Tuning a nanobody against a DeoR/GlpR regulator

The target was a DeoR/GlpR transcriptional regulator from Ruania, possibly just one domain of it: MTARRRNRIVDLVQRDGSVSIEELGATFGVSTVTIYRDLADLESLGMIVRQRGVVTAAGSNLQEAPARFRLGQNEPAKRAIARHAAAMVPRGSAVMLDDSTTGVLTARELREQTPLTVVTNSLLVAEEVRASAGMRLVLTGGEYEAWAEALLGPIAAGTVASLAADVCLVSVSGITDGVTYHPYAEVAAVKKAMMRASARSVALIDHTKFRRRALHEVAPLTAFDTVVTDSGTSPEVLERLREGGVSVEVAPDVG

The starting binder was a 114-residue nanobody: DVQLQESGGGLVQAGGSLRLSCAASGSVSRLIAMGWWRQAPGKEREFVARINSAGRTYLADSVKGRFTISIDSAENTLALQMNRLKPEDTAVYYCFAWSDGSYWGQGTQVTVSS

In silico complex, binder last:
Amino acid sequence: MTARRRNRIVDLVQRDGSVSIEELGATFGVSTVTIYRDLADLESLGMIVRQRGVVTAAGSNLQEAPARFRLGQNEPAKRAIARHAAAMVPRGSAVMLDDSTTGVLTARELREQTPLTVVTNSLLVAEEVRASAGMRLVLTGGEYEAWAEALLGPIAAGTVASLAADVCLVSVSGITDGVTYHPYAEVAAVKKAMMRASARSVALIDHTKFRRRALHEVAPLTAFDTVVTDSGTSPEVLERLREGGVSVEVAPDVG
Amino acid sequence: DVQLQESGGGLVQAGGSLRLSCAASGSVSRLIAMGWWRQAPGKEREFVARINSAGRTYLADSVKGRFTISIDSAENTLALQMNRLKPEDTAVYYCFAWSDGSYWGQGTQVTVSS
Repeated sequence: MTARRRNRIVDLVQRDGSVSIEELGATFGVSTVTIYRDLADLESLGMIVRQRGVVTAAGSNLQEAPARFRLGQNEPAKRAIARHAAAMVPRGSAVMLDDSTTGVLTARELREQTPLTVVTNSLLVAEEVRASAGMRLVLTGGEYEAWAEALLGPIAAGTVASLAADVCLVSVSGITDGVTYHPYAEVAAVKKAMMRASARSVALIDHTKFRRRALHEVAPLTAFDTVVTDSGTSPEVLERLREGGVSVEVAPDVG
Repeated sequence: DVQLQESGGGLVQAGGSLRLSCAASGSVSRLIAMGWWRQAPGKEREFVARINSAGRTYLADSVKGRFTISIDSAENTLALQMNRLKPEDTAVYYCFAWSDGSYWGQGTQVTVSS
């Protein structure tokens, strides 16, 4: 019943990739009936998937969790990626940040790379940039989508298309057969526009994205100049990516 | 839509050189990256090289130092200069482009005799 326990269930499932219902009952010290009730509620909200007594996170083909919720998920991996990616941005450059939660953490790290101009469609990224000395903000405009706390649609994509940046740092929701995807077409469109508008494109991909599916193509991984991932990405995945022509860098842990 | 037309394949002796070309037409102003993949008989397609619209290149380790990729953005023509060719470079070479979708050429045969 408590919102606190339900949030912790999702955090655990995302951390571990999959968790048995029995393990959840033991971890939280509640009855099986209570766990099934929590899981039914989370499943109806599109936050988890149940299959044969195993619970996985719903980074589903059709939905993405709200931005504020996602900001609290996989935070150590995202911080590692953000620190590594920020160091790749030269001082004095124009950088595009999309509506990603890894991008929010990256905006925080970019304080060490000022002066910068930051172009973004994310209100969460914009909050970080406007609070920071040495950063100029270009906020795209567009139609506001509350679940993403971001500006989307043709106005956002069109504004991006009118600009020329040195680098874009873009996240994705899922990867299938070396191609990146997002659940929503209008989000994918802004990410594509950023890649087109930038001299260099960097994908920010934590290890959980390699196991997720989504509906709308963003780009093949080889369309990015560099993919930055965290240490949770398996050696087998890294080897396959490199053999497929992906320039992948593993961000060191940040403690 | 983007259409890709490869040329320049052929037979060459080991140690020789070939230059492949790929002309891109159609919706080419939206191109983000172009490149080359190859497929030897009985093998999966293998990445060779790519170049982005700003001129940044990436080459597979197996061809680094021997192959050079370039693009004439005014004419939207991709080139692959292949030097010091080896028999293991024998393959069908495919031009690849990405914009708002993935596009492939028909392939051109490169045969390197020992």

The site took in a helical stretch of the target from K192 to A197, the neighboring A199 and R200, a run from E217 to D225, and a turn from E243 to S247. The binder's CDR1 lay against the helix, CDR2 reached from A199 across D225 to the turn, and CDR3 covered the strand around A219. Framework residues W37 and F47 also touched the turn. Numbering is sequential along each chain and follows no antibody scheme. Every structure and binding outcome here was computed, and none was measured.

The first round tried I32->L in CDR1, and the binder was predicted to hold the target more loosely. Leucine lay against the target's M195 and R196, just as isoleucine had. Farther away, some contacts formed while the binder's N52 and A54 lost touch with the target's A199. The different branching may have nudged the pose, though the local contacts did not explain the loss. The starting design remained the current lead.

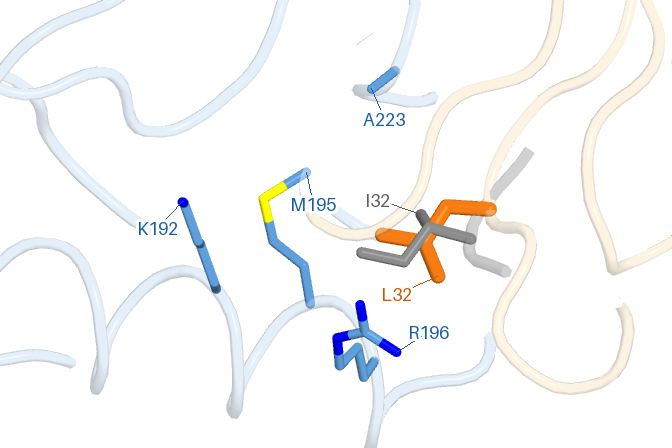
I32->L near target M195 and R196, with the old side chain in gray, the new one in orange and target residues in blue. Here and below, any dashes link polar atoms that lie close in one sampled model; the description keeps to bonds found in a majority of the models.

Next came S102->E in CDR3, which was strongly unfavorable for predicted binding. The serine had only grazed the target's E217 and P220, and with glutamate the complex could not be modelled reliably. A longer, negative side chain beside E217 could plausibly cause repulsion. The change was dropped.

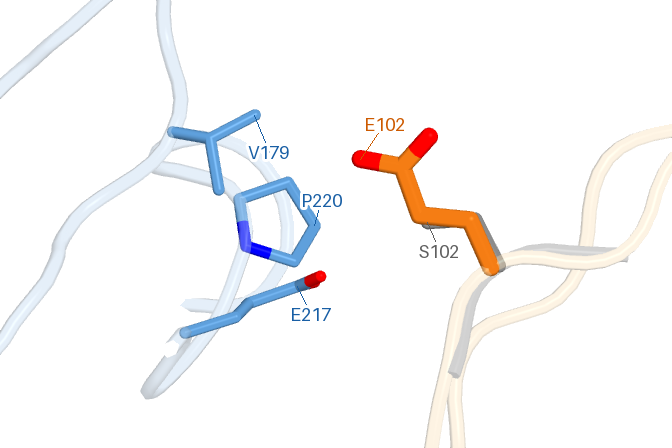
S102->E with target V179, E217 and P220.

With W98->F in CDR3, the binder outperformed the current lead in the prediction. Tryptophan had hydrogen-bonded to the target's E217 and rested against V218, A219, P220 and A223. Phenylalanine gave up E217 and V218 but kept the other contacts, while the binder's W37 reached target T222 and its D100 gained a backbone hydrogen bond with K192. The smaller ring probably let the binder settle more closely onto this shallow, nonpolar patch. This design became the current lead.

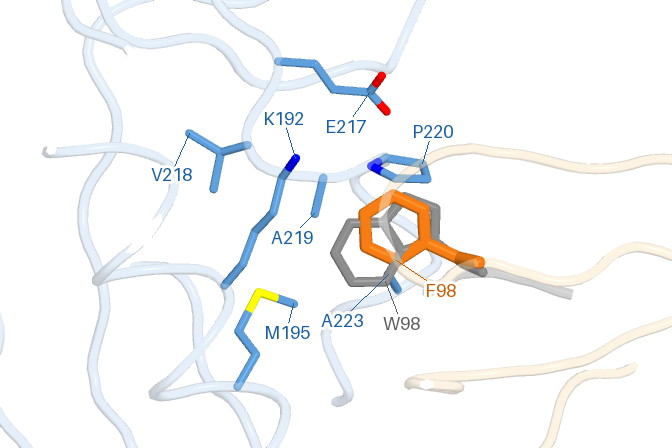
W98->F with target E217, V218, A219, P220 and A223.

With R56->Y + Y58->H in CDR2, predicted affinity fell. In the current lead, R56 lay along the target's R200, a like charge, but also formed a salt bridge with D225. Tyrosine touched A199 and R200 and lost that bridge. At position 58, histidine only brushed G245 and S247, where tyrosine had sat snugly. Either loss could have mattered, and neither change was kept.

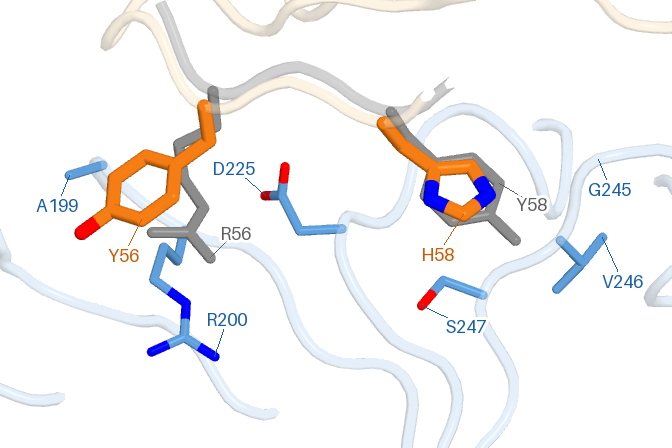
R56->Y + Y58->H with target A199, R200, D225, G245 and S247.

The following round paired N52->Y + D100->Y, and the binder was expected to bind far more loosely. N52 had hydrogen-bonded to the target's A199 backbone and to D225, while D100 had made a salt bridge with R196 alongside its backbone bond to K192. The variant had no dependable bound structure. Bulky rings may have fitted poorly in these polar spots, but their effects could not be separated. The current lead stood.

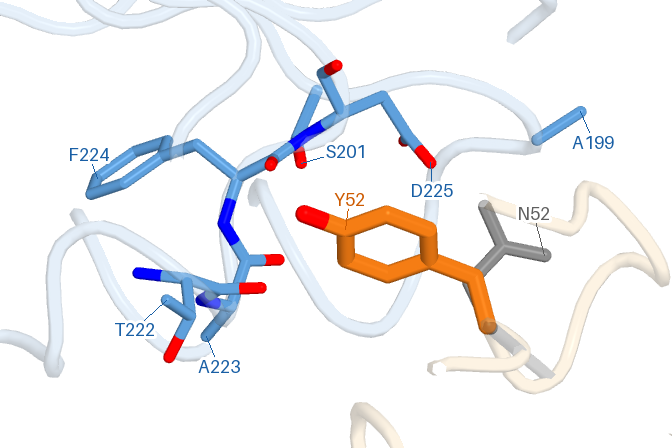
N52->Y near target A199 and D225, with the variant laid onto the earlier design's pose.

For N52->Y + R56->Y, the computed effect was strongly unfavorable, and the binder could not be placed with confidence. The original asparagine and arginine had both engaged the target's D225, so the pair of changes may have stripped that aspartate of its partners. Both were discarded.

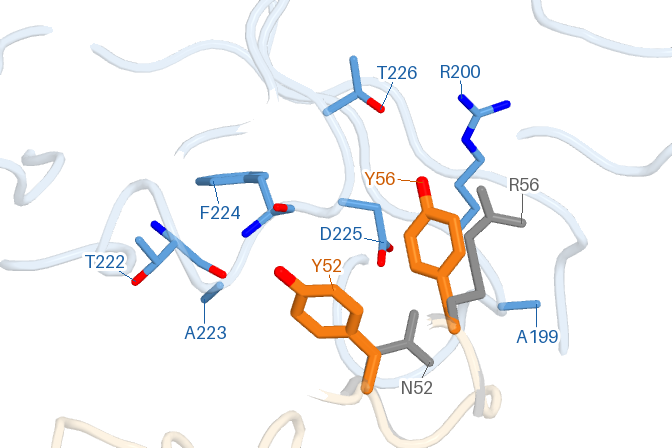
N52->Y + R56->Y near target A199, R200 and D225, with the variant laid onto the earlier design's pose.

Carrying R30->Y + D100->W, the binder fell far short of the current lead in predicted binding. Both original residues had met the target's R196: R30 through close contact and a backbone hydrogen bond, despite the shared positive charge, and D100 through its salt bridge. No trustworthy pose emerged for the variant. Two large aromatics may have crowded the helix, and any relief from charge repulsion evidently did not compensate. The pair was set aside.

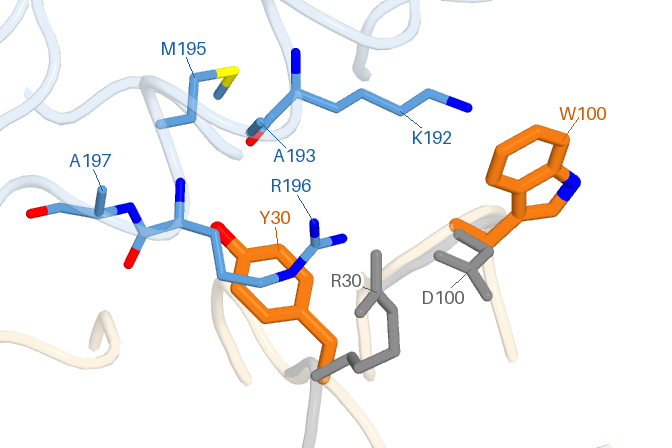
R30->Y + D100->W near target K192 and R196, with the variant laid onto the earlier design's pose.

With D100->E, predicted affinity stayed about where it was. Glutamate preserved the backbone hydrogen bond with the target's K192 but lost the salt bridge to R196. That particular bridge therefore seemed dispensable, at least while the side chain stayed acidic. The current lead kept D100.

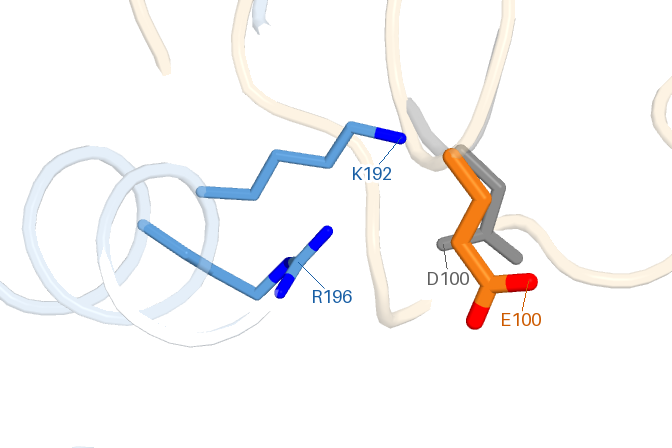
D100->E with target K192 and R196.

After A33->P + N52->R, the binder was modelled as binding much more loosely. A33 in CDR1 had made only faint contact with the target's A223, and N52 had linked A199 and D225. The variant's placement was too uncertain to read new contacts. Proline could have distorted the backbone, or arginine could have been too long for the asparagine's space. Neither went forward.

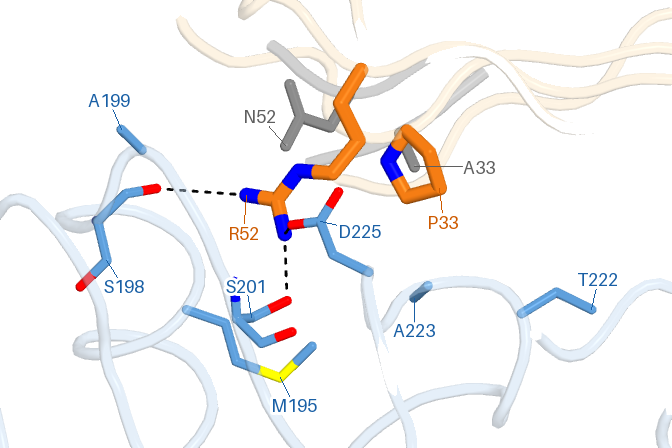
A33->P + N52->R with target M195, A199, A223 and D225.

The combination R56->L + Y58->I was predicted to be highly unfavorable. Leucine still lay against the target's R200 but could not form a salt bridge with D225. Isoleucine left G245 and S247 and touched D225 instead. The binder's R50 also took up a salt bridge with D225, losing its backbone hydrogen bonds to F224 and G245 and its close fit against T222. That rearrangement appeared to be a poor trade, and the current lead was unchanged.

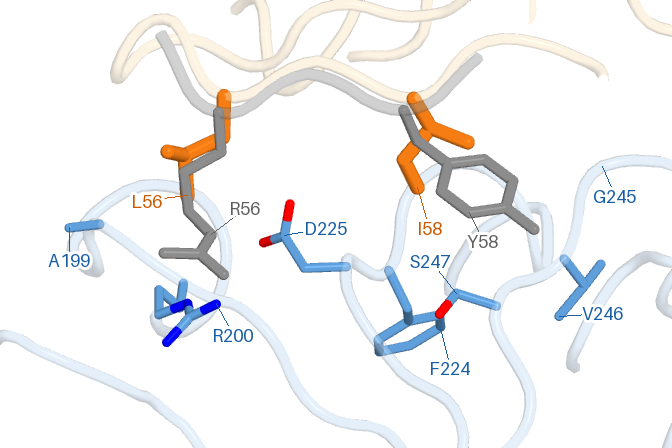
R56->L + Y58->I with target R200, F224, D225, G245 and S247.

With Y58->L alone, the binder roughly matched the current lead in the prediction. Leucine swapped the tyrosine's firm contact with target G245 and S247 for light touches on those residues and on T222, F224 and D225. The binder's R50 again paired with D225 and released G245, while R56 also leaned against the aspartate. An aromatic ring at 58 thus looked optional, which cast suspicion on position 56 in the earlier pairs. Y58 stayed.

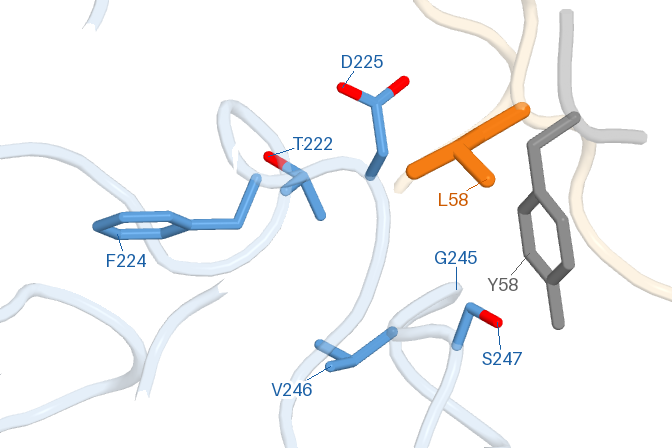
Y58->L with target T222, F224, D225, G245 and S247.

With R50->K in CDR2, expected affinity dropped. Arginine had hydrogen-bonded to the target backbone at T222, F224 and G245. Lysine kept the bonds to T222 and G245 but missed F224, and the binder's Y58 shifted from G245 and S247 to D225. Since the charge was preserved, the likely advantage of arginine was its broad guanidinium group, which can span several backbone carbonyls. R50 was retained.

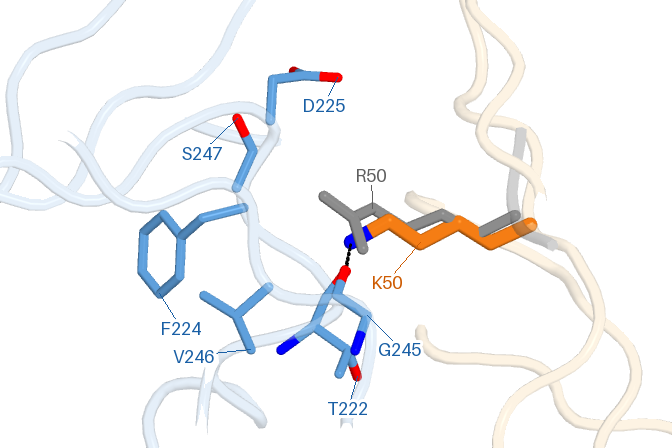
R50->K with target T222, F224, D225 and G245.

Changing R56->S left the binder predicted to bind far more loosely. Serine hydrogen-bonded to the target's D225, but both the salt bridge and the contact along R200 were gone. This isolated position 56 as important. Tyrosine and leucine had touched R200 without the bridge, in designs that also lost ground, so arginine probably earned its place by supplying both reach and charge. The current lead held.

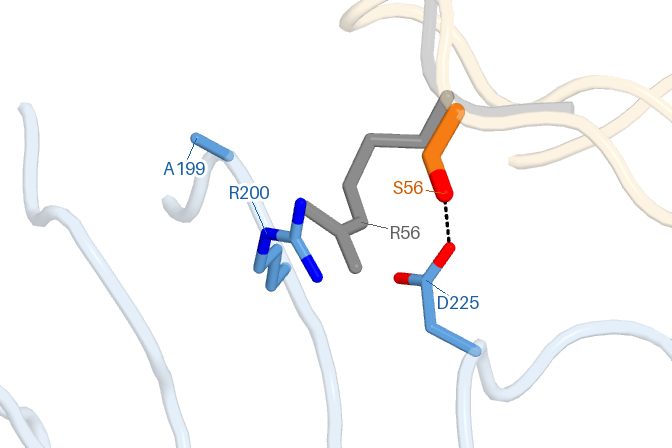
R56->S with target A199, R200 and D225.

Then came A33->V + S53->K, which was favorable for predicted binding. Valine turned the alanine's faint touch on target A223 into solid nonpolar contact. In CDR2, S53 had made no consistent contact, whereas lysine hydrogen-bonded to the backbone of the target's R196. Filling a small gap and reaching a carbonyl near the helix end could each have helped, but neither change was tested alone. Both were carried forward.

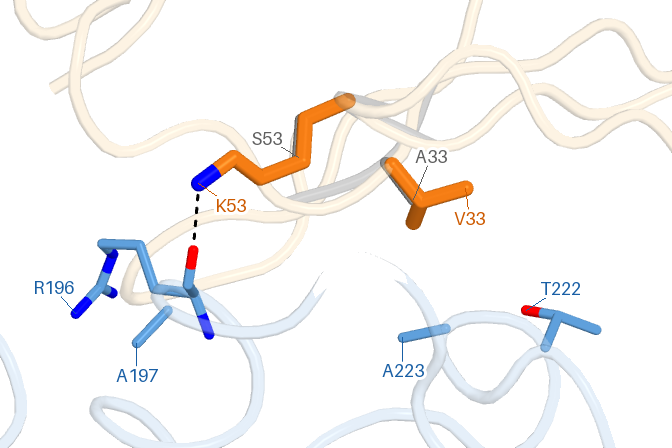
A33->V + S53->K with target R196, A197, T222 and A223.

That design, carrying A33->V + S53->K + W98->F, was the best overall. Its interface was modelled with confidence, and it was predicted to bind far better than the start.

The final sequence was: DVQLQESGGGLVQAGGSLRLSCAASGSVSRLIVMGWWRQAPGKEREFVARINKAGRTYLADSVKGRFTISIDSAENTLALQMNRLKPEDTAVYYCFAFSDGSYWGQGTQVTVSS

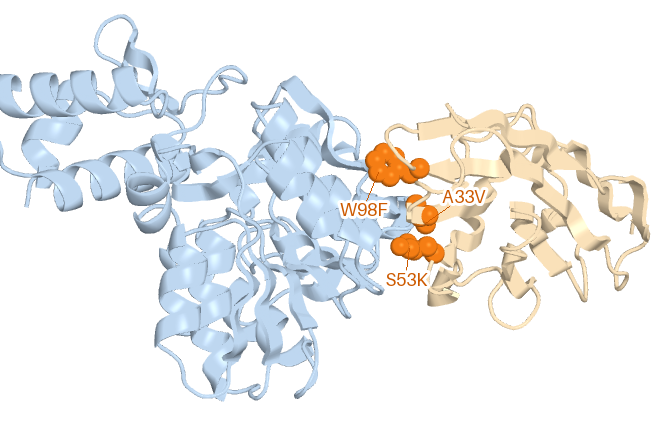
The whole final complex, with the target in pale blue, the binder in pale orange and the side chains that differ from the start as orange spheres.

For this target, the predictions favor a polar CDR2 beside modestly sized nonpolar side chains. On the binder, that means arginine at 50 for the target backbone at T222, F224 and G245, and arginine at 56 to lie along R200 and pair with D225. Asparagine at 52 appears well suited to linking A199 and D225, although it was only ever replaced alongside another change. Phenylalanine is preferred over tryptophan at 98 for the A219, P220 and A223 patch, and isoleucine over leucine at 32 against M195 and R196. Valine at 33 and lysine at 53 are favored as a pair.

There is some latitude at binder position 58, which accepts leucine, and at 100, which accepts either acidic residue. The predictions argue against glutamate at 102 near the target's E217, against giving up either CDR2 arginine, and against combinations that put bulky side chains at 52 or 100.